# Mutating a minibinder against a Lutispora BMC domain-containing protein

The starting design was a three-helix minibinder of 71 residues, set against a BMC domain-containing protein from Lutispora.

Target: MAGGALGLIEVVGLTTALAALDAACKNADVRLVGCEKVIGVDKAISITIEIAGQVAAVQSSVEAGEIAAKKVGKVIAVHVIPRPHEELEQIFMKFEEKYNQILLDNKIEEEK

Starting binder: SEEEMLEELAEMAEALAKDLEESGGNKKFIESLRALAEIIKEAKENGPDDEEVDELLQDFFAIAELVMKAQ

Backbone model:
């Protein structure tokens, strides 16, 4: 089996993005590795959810996420992009740092 | 607007924490979501730049994904 893939699900709105993520992460063995926002001229918010894993898992999860998101709001685009495993591991590590930083900040507030 | 999005994001974090608490979920996830909601509210009052808004958004979805997988 070749390396993994990156899946992108671009949607309109926070609630739509959450619905996409919920379905995608429960469908197959994939991990969230990023999200990005764009605020358009009409102030609508576009959210891209980025997931990663093995190619077959990402393909299945992107499809599940798209279906769920369409029930809640608008899906702008979906993509599945093959990626080397080492590249995905670096992306995973960067995303985990954000979670750990939240926990550290919480402990700092408690010490005050 | 970004302020309205941050308000919605904080409300989503609080709602998820409450749902998790009522279902007997992981206490660390509950604490993280409530701390994040407070951080988002403080950031909203201080006028955060785009980078700060992106980080808060990423933090929320990162925690949400962990919660969803723990079920």
């Amino acid at each position: 089996m070749a390396g993994g893939a990156l899946g992108l699900i671009e949607v309109v709105g926070l609630t739509t993005a959450l619905a996409a993520l919920d379905a995608a992460c429960k469908n197959a063995d994939v991990r969230l590795v990023g999200c990005e926002k764009v605020i358009g001229v009409d102030k609508a918010i576009s959210i891209t959810i980025e997931i990663a894993g093995q190619v077959a898992a990402v393909q299945s999860s992107v499809e599940a996420g798209e279906i769920a998101a369409k029930k809640v709001g608008k899906v702008i685009a979906v993509h599945v992009i093959p990626r080397p495993h080492e590249e995905l591991e670096q992306i995973f590590m960067k995303f985990e740092e954000k979670y750990n930083q939240i926990l550290l900040d919480n402990k700092i507030e408690e010490e005050k | 607007s970004e302020e309205e999005m941050l308000e919605e994001l904080a409300e989503m974090a609080e709602a998820l924490a409450k749902d998790l608490e009522e279902s007997g979920g992981n206490k660390k996830f509950i604490e993280s979501l409530r701390a994040l909601a407070e951080i988002i509210k403080e950031a909203k009052e201080n006028g955060p730049d785009d980078e700060e808004v992106d980080e808060l958004l990423q933090d929320f979805f990162a925690i949400a994904e962990l919660v969803m997988k723990a079920q």

Helix 3 supplied most of the interface. Its Phe61 sat in a hydrophobic patch formed by target Leu14, Ala17, Leu18, Leu21, Cys35 and Ile49. Helix 1 also covered target Leu14, while binder Glu2 and Asp54 formed salt bridges with target Lys37.

All structures and changes in binding described here were computed, not measured. Each candidate carried binder mutations made on the best design so far, called the reference, and was compared with it.

## Ser1Asp + Leu57Tyr + Phe60Tyr + Phe61Val

Beside Phe61, binder Leu57 touched target Cys35, Lys37 and Ile47, and Phe60 met target Leu18; Ser1 had no steady partner. In our computational screen, these mutations were predicted to weaken binding greatly. No reliable pose emerged. Valine probably underfilled the hydrophobic patch, though either tyrosine could have contributed.

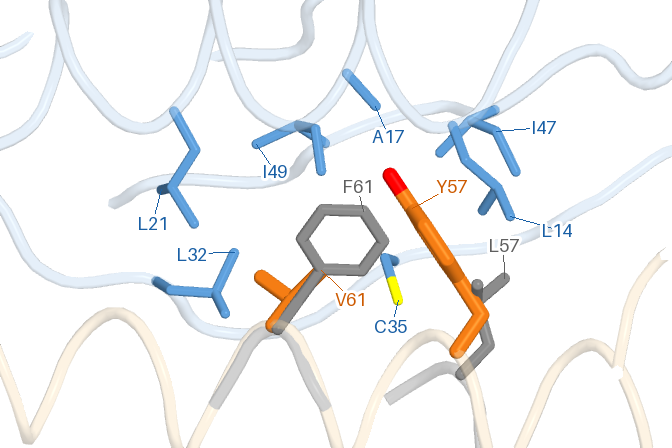
Phe61Val and Leu57Tyr are overlaid on the reference pose near target Leu14, Leu21 and Cys35, with old side chains gray, new ones orange and target residues blue. The close-ups each come from a single predicted structure, whose polar contacts are dashed; the text follows the consensus of the predictions, so the two can differ.

## Ala35Leu + Leu57Glu + Phe61Gly

Binder Ala35 rested against target Asn106, while Leu57 and Phe61 shared target Cys35. The thing to know about this set is that it sharply weakened the predicted interaction. The binder could not be placed confidently, plausibly because it had lost a central ring and gained a charge beside nonpolar surface.

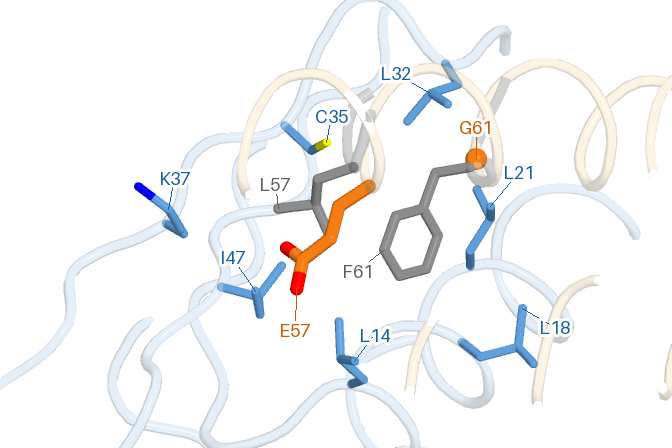
Phe61Gly and Leu57Glu are overlaid on the reference pose near target Leu18, Cys35 and Lys37.

## Leu57Met + Gln58Arg

Leu57 lay against target Cys35, Lys37 and Ile47; Gln58 hydrogen-bonded to that cysteine's backbone and touched target Phe95 and Lys98. Predicted affinity turned out higher, and this became the reference. Met57 reached target Leu14 and Glu36, while Arg58 stayed against target Cys35 and Lys98. Flexible methionine may have fitted better, but neither mutation was tested alone.

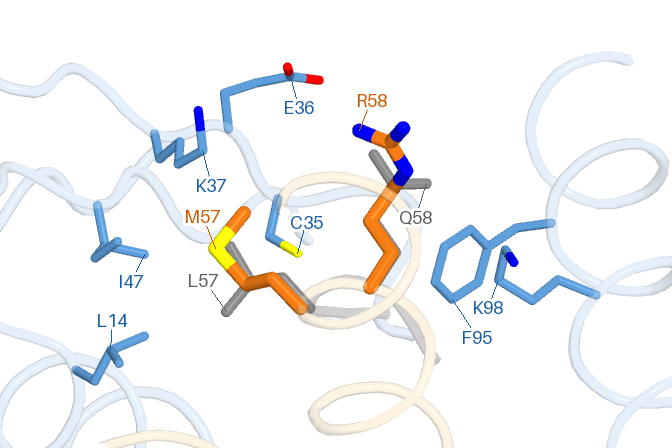
Leu57Met and Gln58Arg appear with target Leu14, Cys35, Glu36 and Lys98.

## Glu31Gln + Ile63Ala + Lys69Arg

Binder Glu31 grazed target Glu109 and Glu110, and Ile63 touched target Ile102. Lys69 met target Cys25 and hydrogen-bonded to the target's Val30 backbone. The screen predicted essentially unchanged binding, so the reference stayed. Gln31 had no steady partner, Ala63 kept its contact, and Arg69 moved against the like-charged target Arg31. These positions seemed somewhat tolerant, unless opposing effects cancelled.

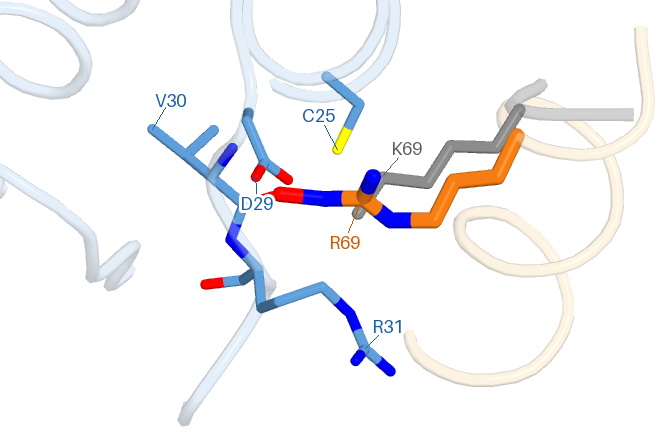
Lys69Arg appears with target Cys25, Val30 and Arg31.

## Met12Ala + Glu65Asp

Met12 covered target Leu14 and Leu18, and Glu65 hydrogen-bonded to the target's Leu32 backbone and Tyr99. This pair greatly weakened the modelled interaction. Ala12 scarcely reached target Leu14, and Asp65 kept the tyrosine bond but lost the backbone one. Both side chains were probably too short.

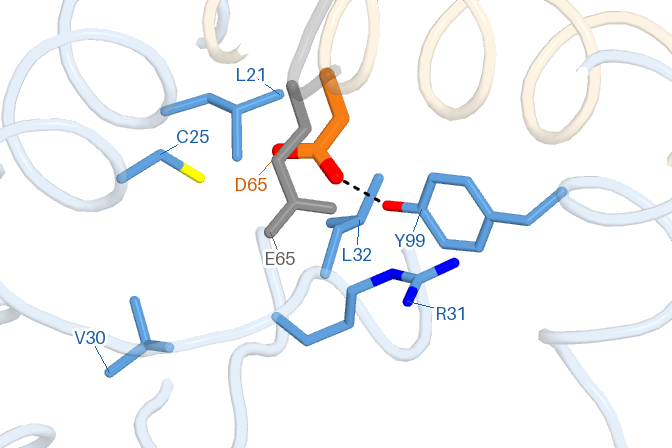
Glu65Asp appears with target Leu32 and Tyr99.

## Phe60Tyr + Gln71Arg

Phe60 leaned on target Leu18, and Gln71 brushed target Lys26. Computed affinity came out lower. Tyr60 kept the leucine contact, while Arg71 found no lasting partner. The added hydroxyl may have suited its nonpolar surroundings poorly, but the contacts gave no clear explanation.

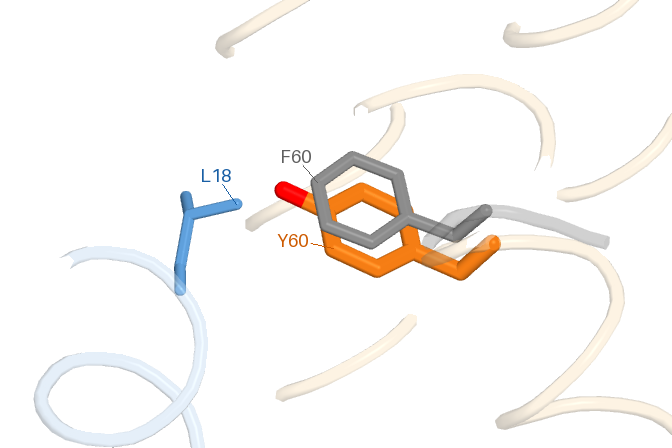
Phe60Tyr is shown beside target Leu18.

## Glu4Asp + Glu31Arg + Ile39Lys + Ile40Leu

Of these binder positions, only Glu31 approached the target, at Glu109 and Glu110. The screen predicted stronger binding, and all four mutations were carried forward. Binder Arg31 lightly touched target Asn106 and Glu109, and the other three made no steady contact. Binder Glu2 regained a salt bridge to target Lys37 that had lapsed with Leu57Met + Gln58Arg. A positive charge near the target's acidic tail may have helped, though it was not isolated.

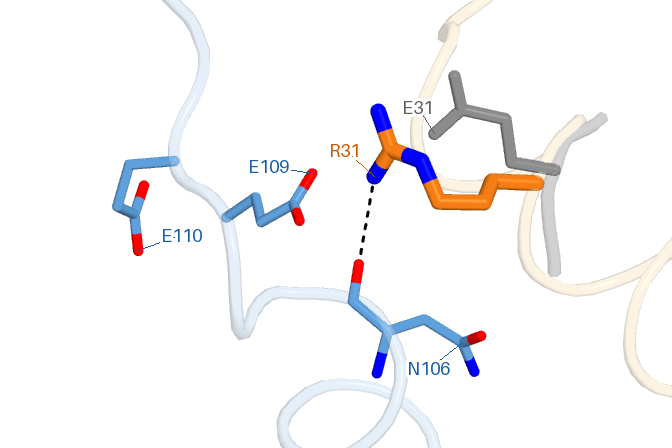
Glu31Arg appears with target Asn106, Glu109 and Glu110.

## Met57His + Ala64Gln + Glu65Ile

Met57 spanned target Leu14 and Cys35 through Lys37, Ala64 grazed target Leu18, and Glu65 bonded to target Leu32 and Tyr99. The key result was a much weaker predicted interaction, without a dependable pose. Isoleucine's side chain cannot hydrogen-bond, and the polar replacements may have fitted badly near the target's leucines.

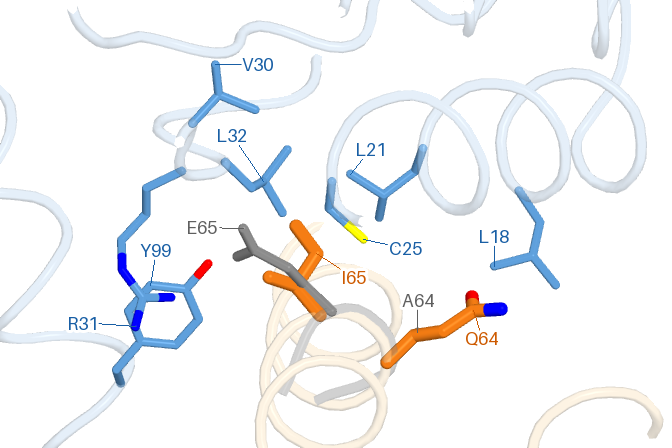
Glu65Ile and Ala64Gln are overlaid on the reference pose near target Leu18, Leu32 and Tyr99.

## Arg58Tyr + Glu65Asp

Arg58 now formed a salt bridge with target Glu36 and bonded to the target backbone at Cys35, as Glu65 did at Leu32. Predicted affinity turned out lower. Tyr58 gained packing and a bond to the target's Phe95 backbone, but all three earlier links disappeared. The new contacts apparently did not repay that loss.

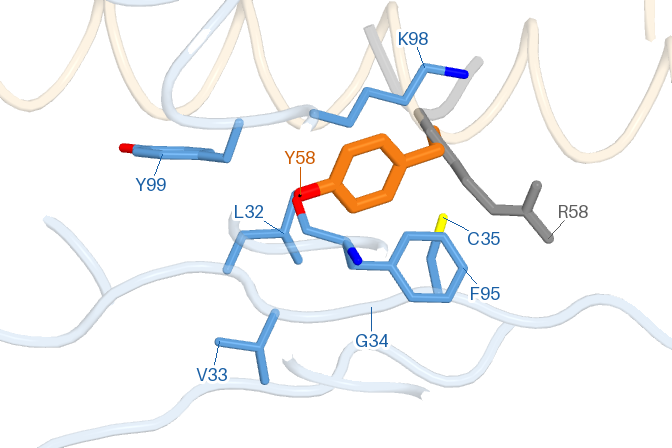
Arg58Tyr is shown among target Cys35, Phe95 and Lys98.

## Leu36Met + Asp49Ser + Leu66Ile

Binder Leu36 and Asp49 had no steady target contacts, while Leu66 touched target Tyr99. In the screen, this set was predicted to strengthen binding, and it became the reference. Ile66 kept the same partner and the others gained none, so the contacts left the improvement unexplained.

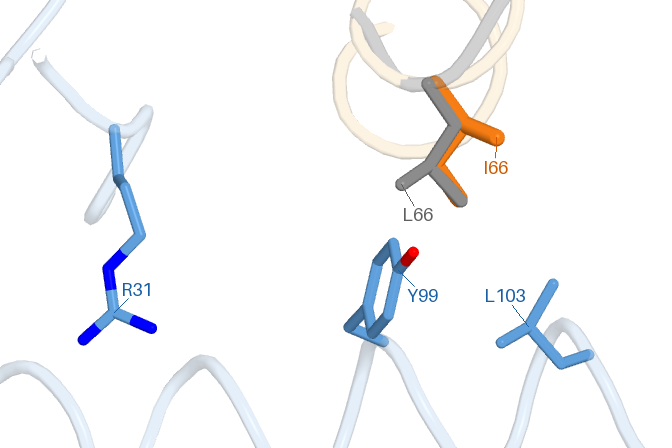
Leu66Ile appears with target Tyr99 and Leu103.

## Met57Phe + Glu65Ala

Met57 lay across target Leu14 and Cys35 through Lys37, and Glu65 held the target's Leu32 backbone. Together the mutations weakened the modelled interaction. Phe57 added target Ile47, but Ala65 lost the backbone bond, and binder Arg58 lost its own. Extra packing seemingly could not replace those bonds.

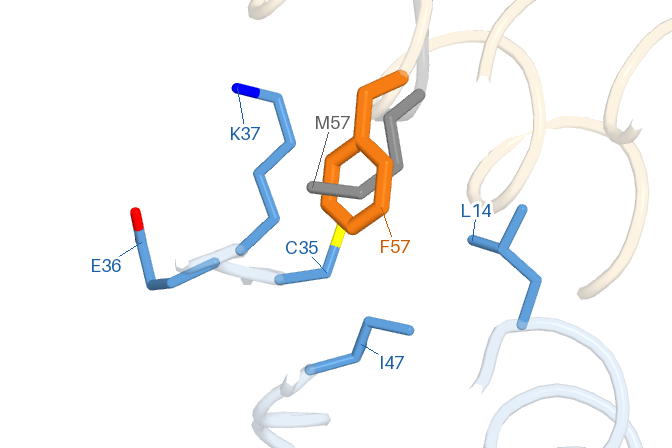
Met57Phe is shown among target Leu14, Lys37 and Ile47.

## Phe60Leu + Phe61Met + Met68Trp

Phe60 touched target Leu18, Phe61 filled the hydrophobic patch, and Met68 met target Leu18, Leu21, Asp22 and Cys25. Expected affinity was far lower. Leu60 lost steady contact, and Met61 no longer reached target Leu14, Ala17 or Ile49, although Trp68 added target Lys26. Thinner central packing was the likely cost.

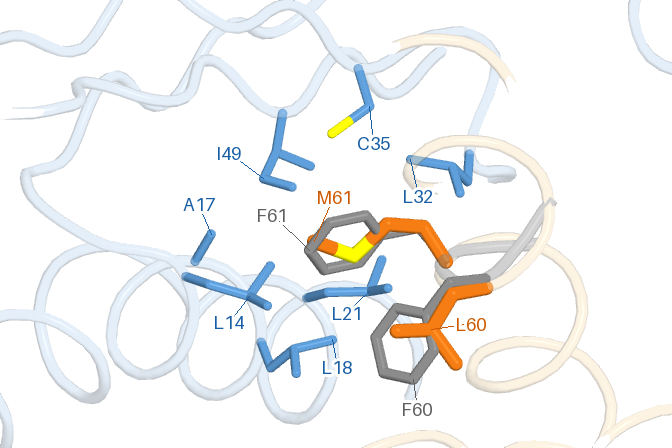
Phe61Met and Phe60Leu appear with target Leu14, Ala17, Leu18 and Ile49.

## Met12Lys + Glu55Tyr + Met68Tyr + Lys69Trp

Both methionines touched target Leu18, Glu55 paired with target Lys98, and Lys69 bonded to the target's Val30 backbone. The screen predicted much weaker binding. Lys12 gained a hydrogen bond to target Thr15 but brought charge against the target's leucines. Tyr55 lost the salt bridge, Tyr68 packed less widely, and Trp69 lost the backbone bond. Any of these could have mattered.

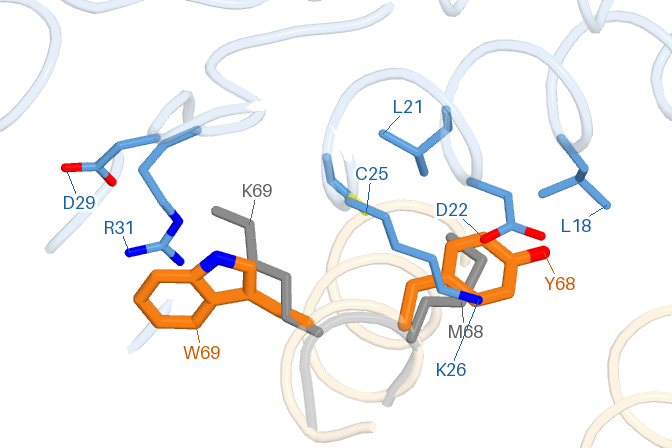
Met68Tyr and Lys69Trp appear with target Leu21, Asp22, Cys25 and Arg31.

## Glu2Gln + Glu55Asp + Glu65Gln + Ile66Leu

Glu2 and Glu55 paired with target Lys37 and Lys98, respectively; Glu65 held target Leu32, and Ile66 touched target Tyr99. The point to note is that the predicted interaction weakened. Gln65 kept the backbone bond and Leu66 the tyrosine contact, but both salt bridges disappeared. Those losses offered a plausible cause, although undoing Leu66Ile could also have counted.

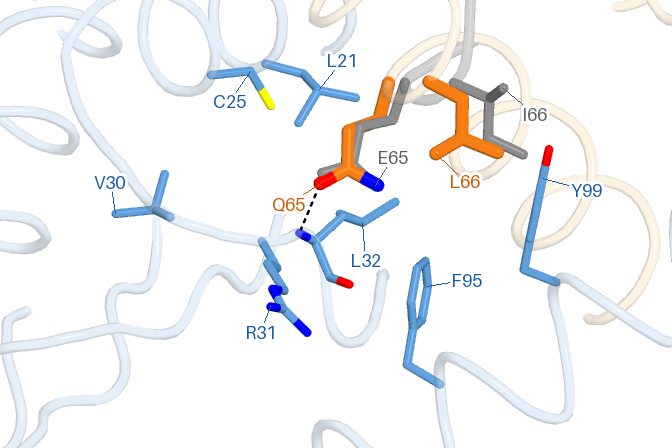
Glu65Gln and Ile66Leu are shown near target Arg31, Leu32 and Tyr99.

## Leu9Ile + Leu16Thr + Ala35Val + Lys69Asn

Leu9 touched target Leu14, binder Leu16 and Ala35 skimmed target Leu18 and Asn106, respectively, and Lys69 bonded to target Val30. Computed affinity turned out much lower. Ile9 kept its contact and Val35 gained packing, but Thr16 lost touch. Asn69 and binder Glu65 both lacked their backbone bonds, suggesting that this end of helix 3 had loosened.

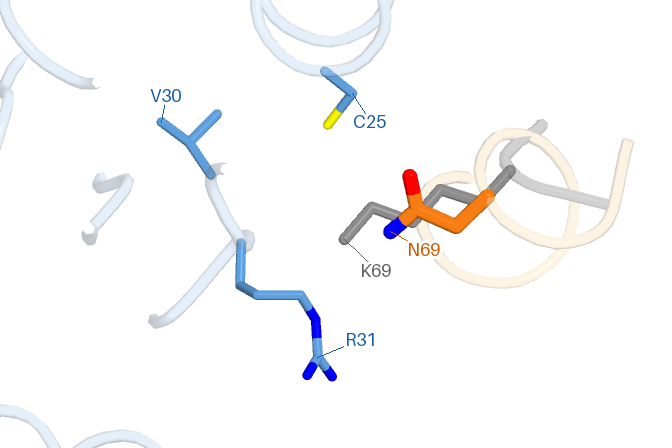
Lys69Asn appears with target Cys25, Val30 and Arg31.

## Glu8Arg + Phe60Trp + Ile66Phe

Glu8 touched target Leu14 and hydrogen-bonded to target Thr15; Phe60 and Ile66 met target Leu18 and Tyr99, respectively. The screen predicted a large loss of binding. Arg8 kept the bond but lost the packing, Trp60 retained its partner, and Phe66 added target Leu103 and a backbone hydrogen bond to the tyrosine. These contacts hardly explained the drop, though the bulkier rings may have strained the fit.

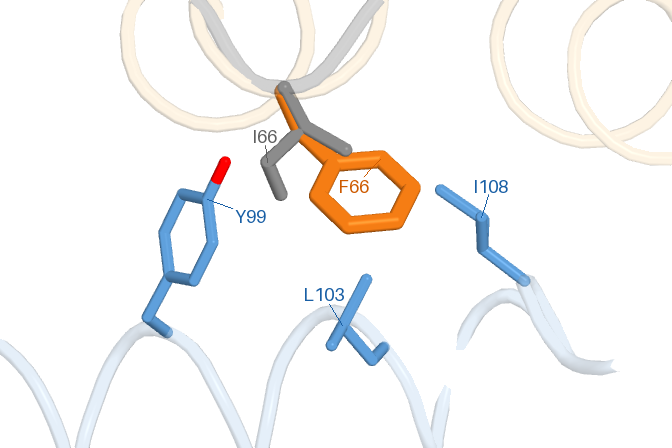
Ile66Phe is shown near target Tyr99, Leu103 and Ile108.

## The final design and what the target wanted

The best design combined Leu57Met + Gln58Arg, Glu4Asp + Glu31Arg + Ile39Lys + Ile40Leu, and Leu36Met + Asp49Ser + Leu66Ile. It was predicted to bind far better than the start, with a confidently modelled interface.

Final binder: SEEDMLEELAEMAEALAKDLEESGGNKKFIRSLRAMAEKLKEAKENGPSDEEVDELMRDFFAIAEIVMKAQ

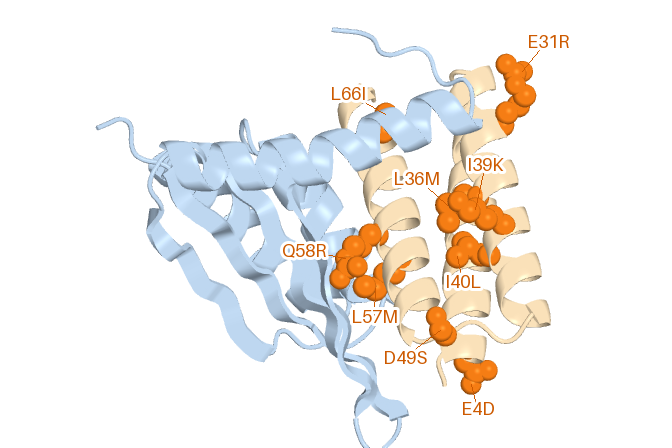
The final complex shows the target in pale blue and the binder in pale orange, with mutated side chains as orange spheres.

The predictions favored a hydrophobic center over target Leu14, Leu18 and Leu21, built from phenylalanine at binder positions 60 and 61 and methionine at 12, 57 and 68. Binder Ile66 supplied a compact contact with target Tyr99.

Around that center, they favored long polar side chains: binder Arg58, Glu65 and Lys69 reached the target backbone at Cys35, Leu32 and Val30, respectively. Acidic binder residues, including Glu2 and Glu55, complemented target Lys37 and Lys98, and positive charge on helix 2 may have suited the target's acidic tail.

Because mutations always came in groups, these preferences remained inferences. The predictions argued against shrinking binder Phe61 or Met12, enlarging Phe60, placing charge on the hydrophobic patch, and shortening Glu65 or Lys69.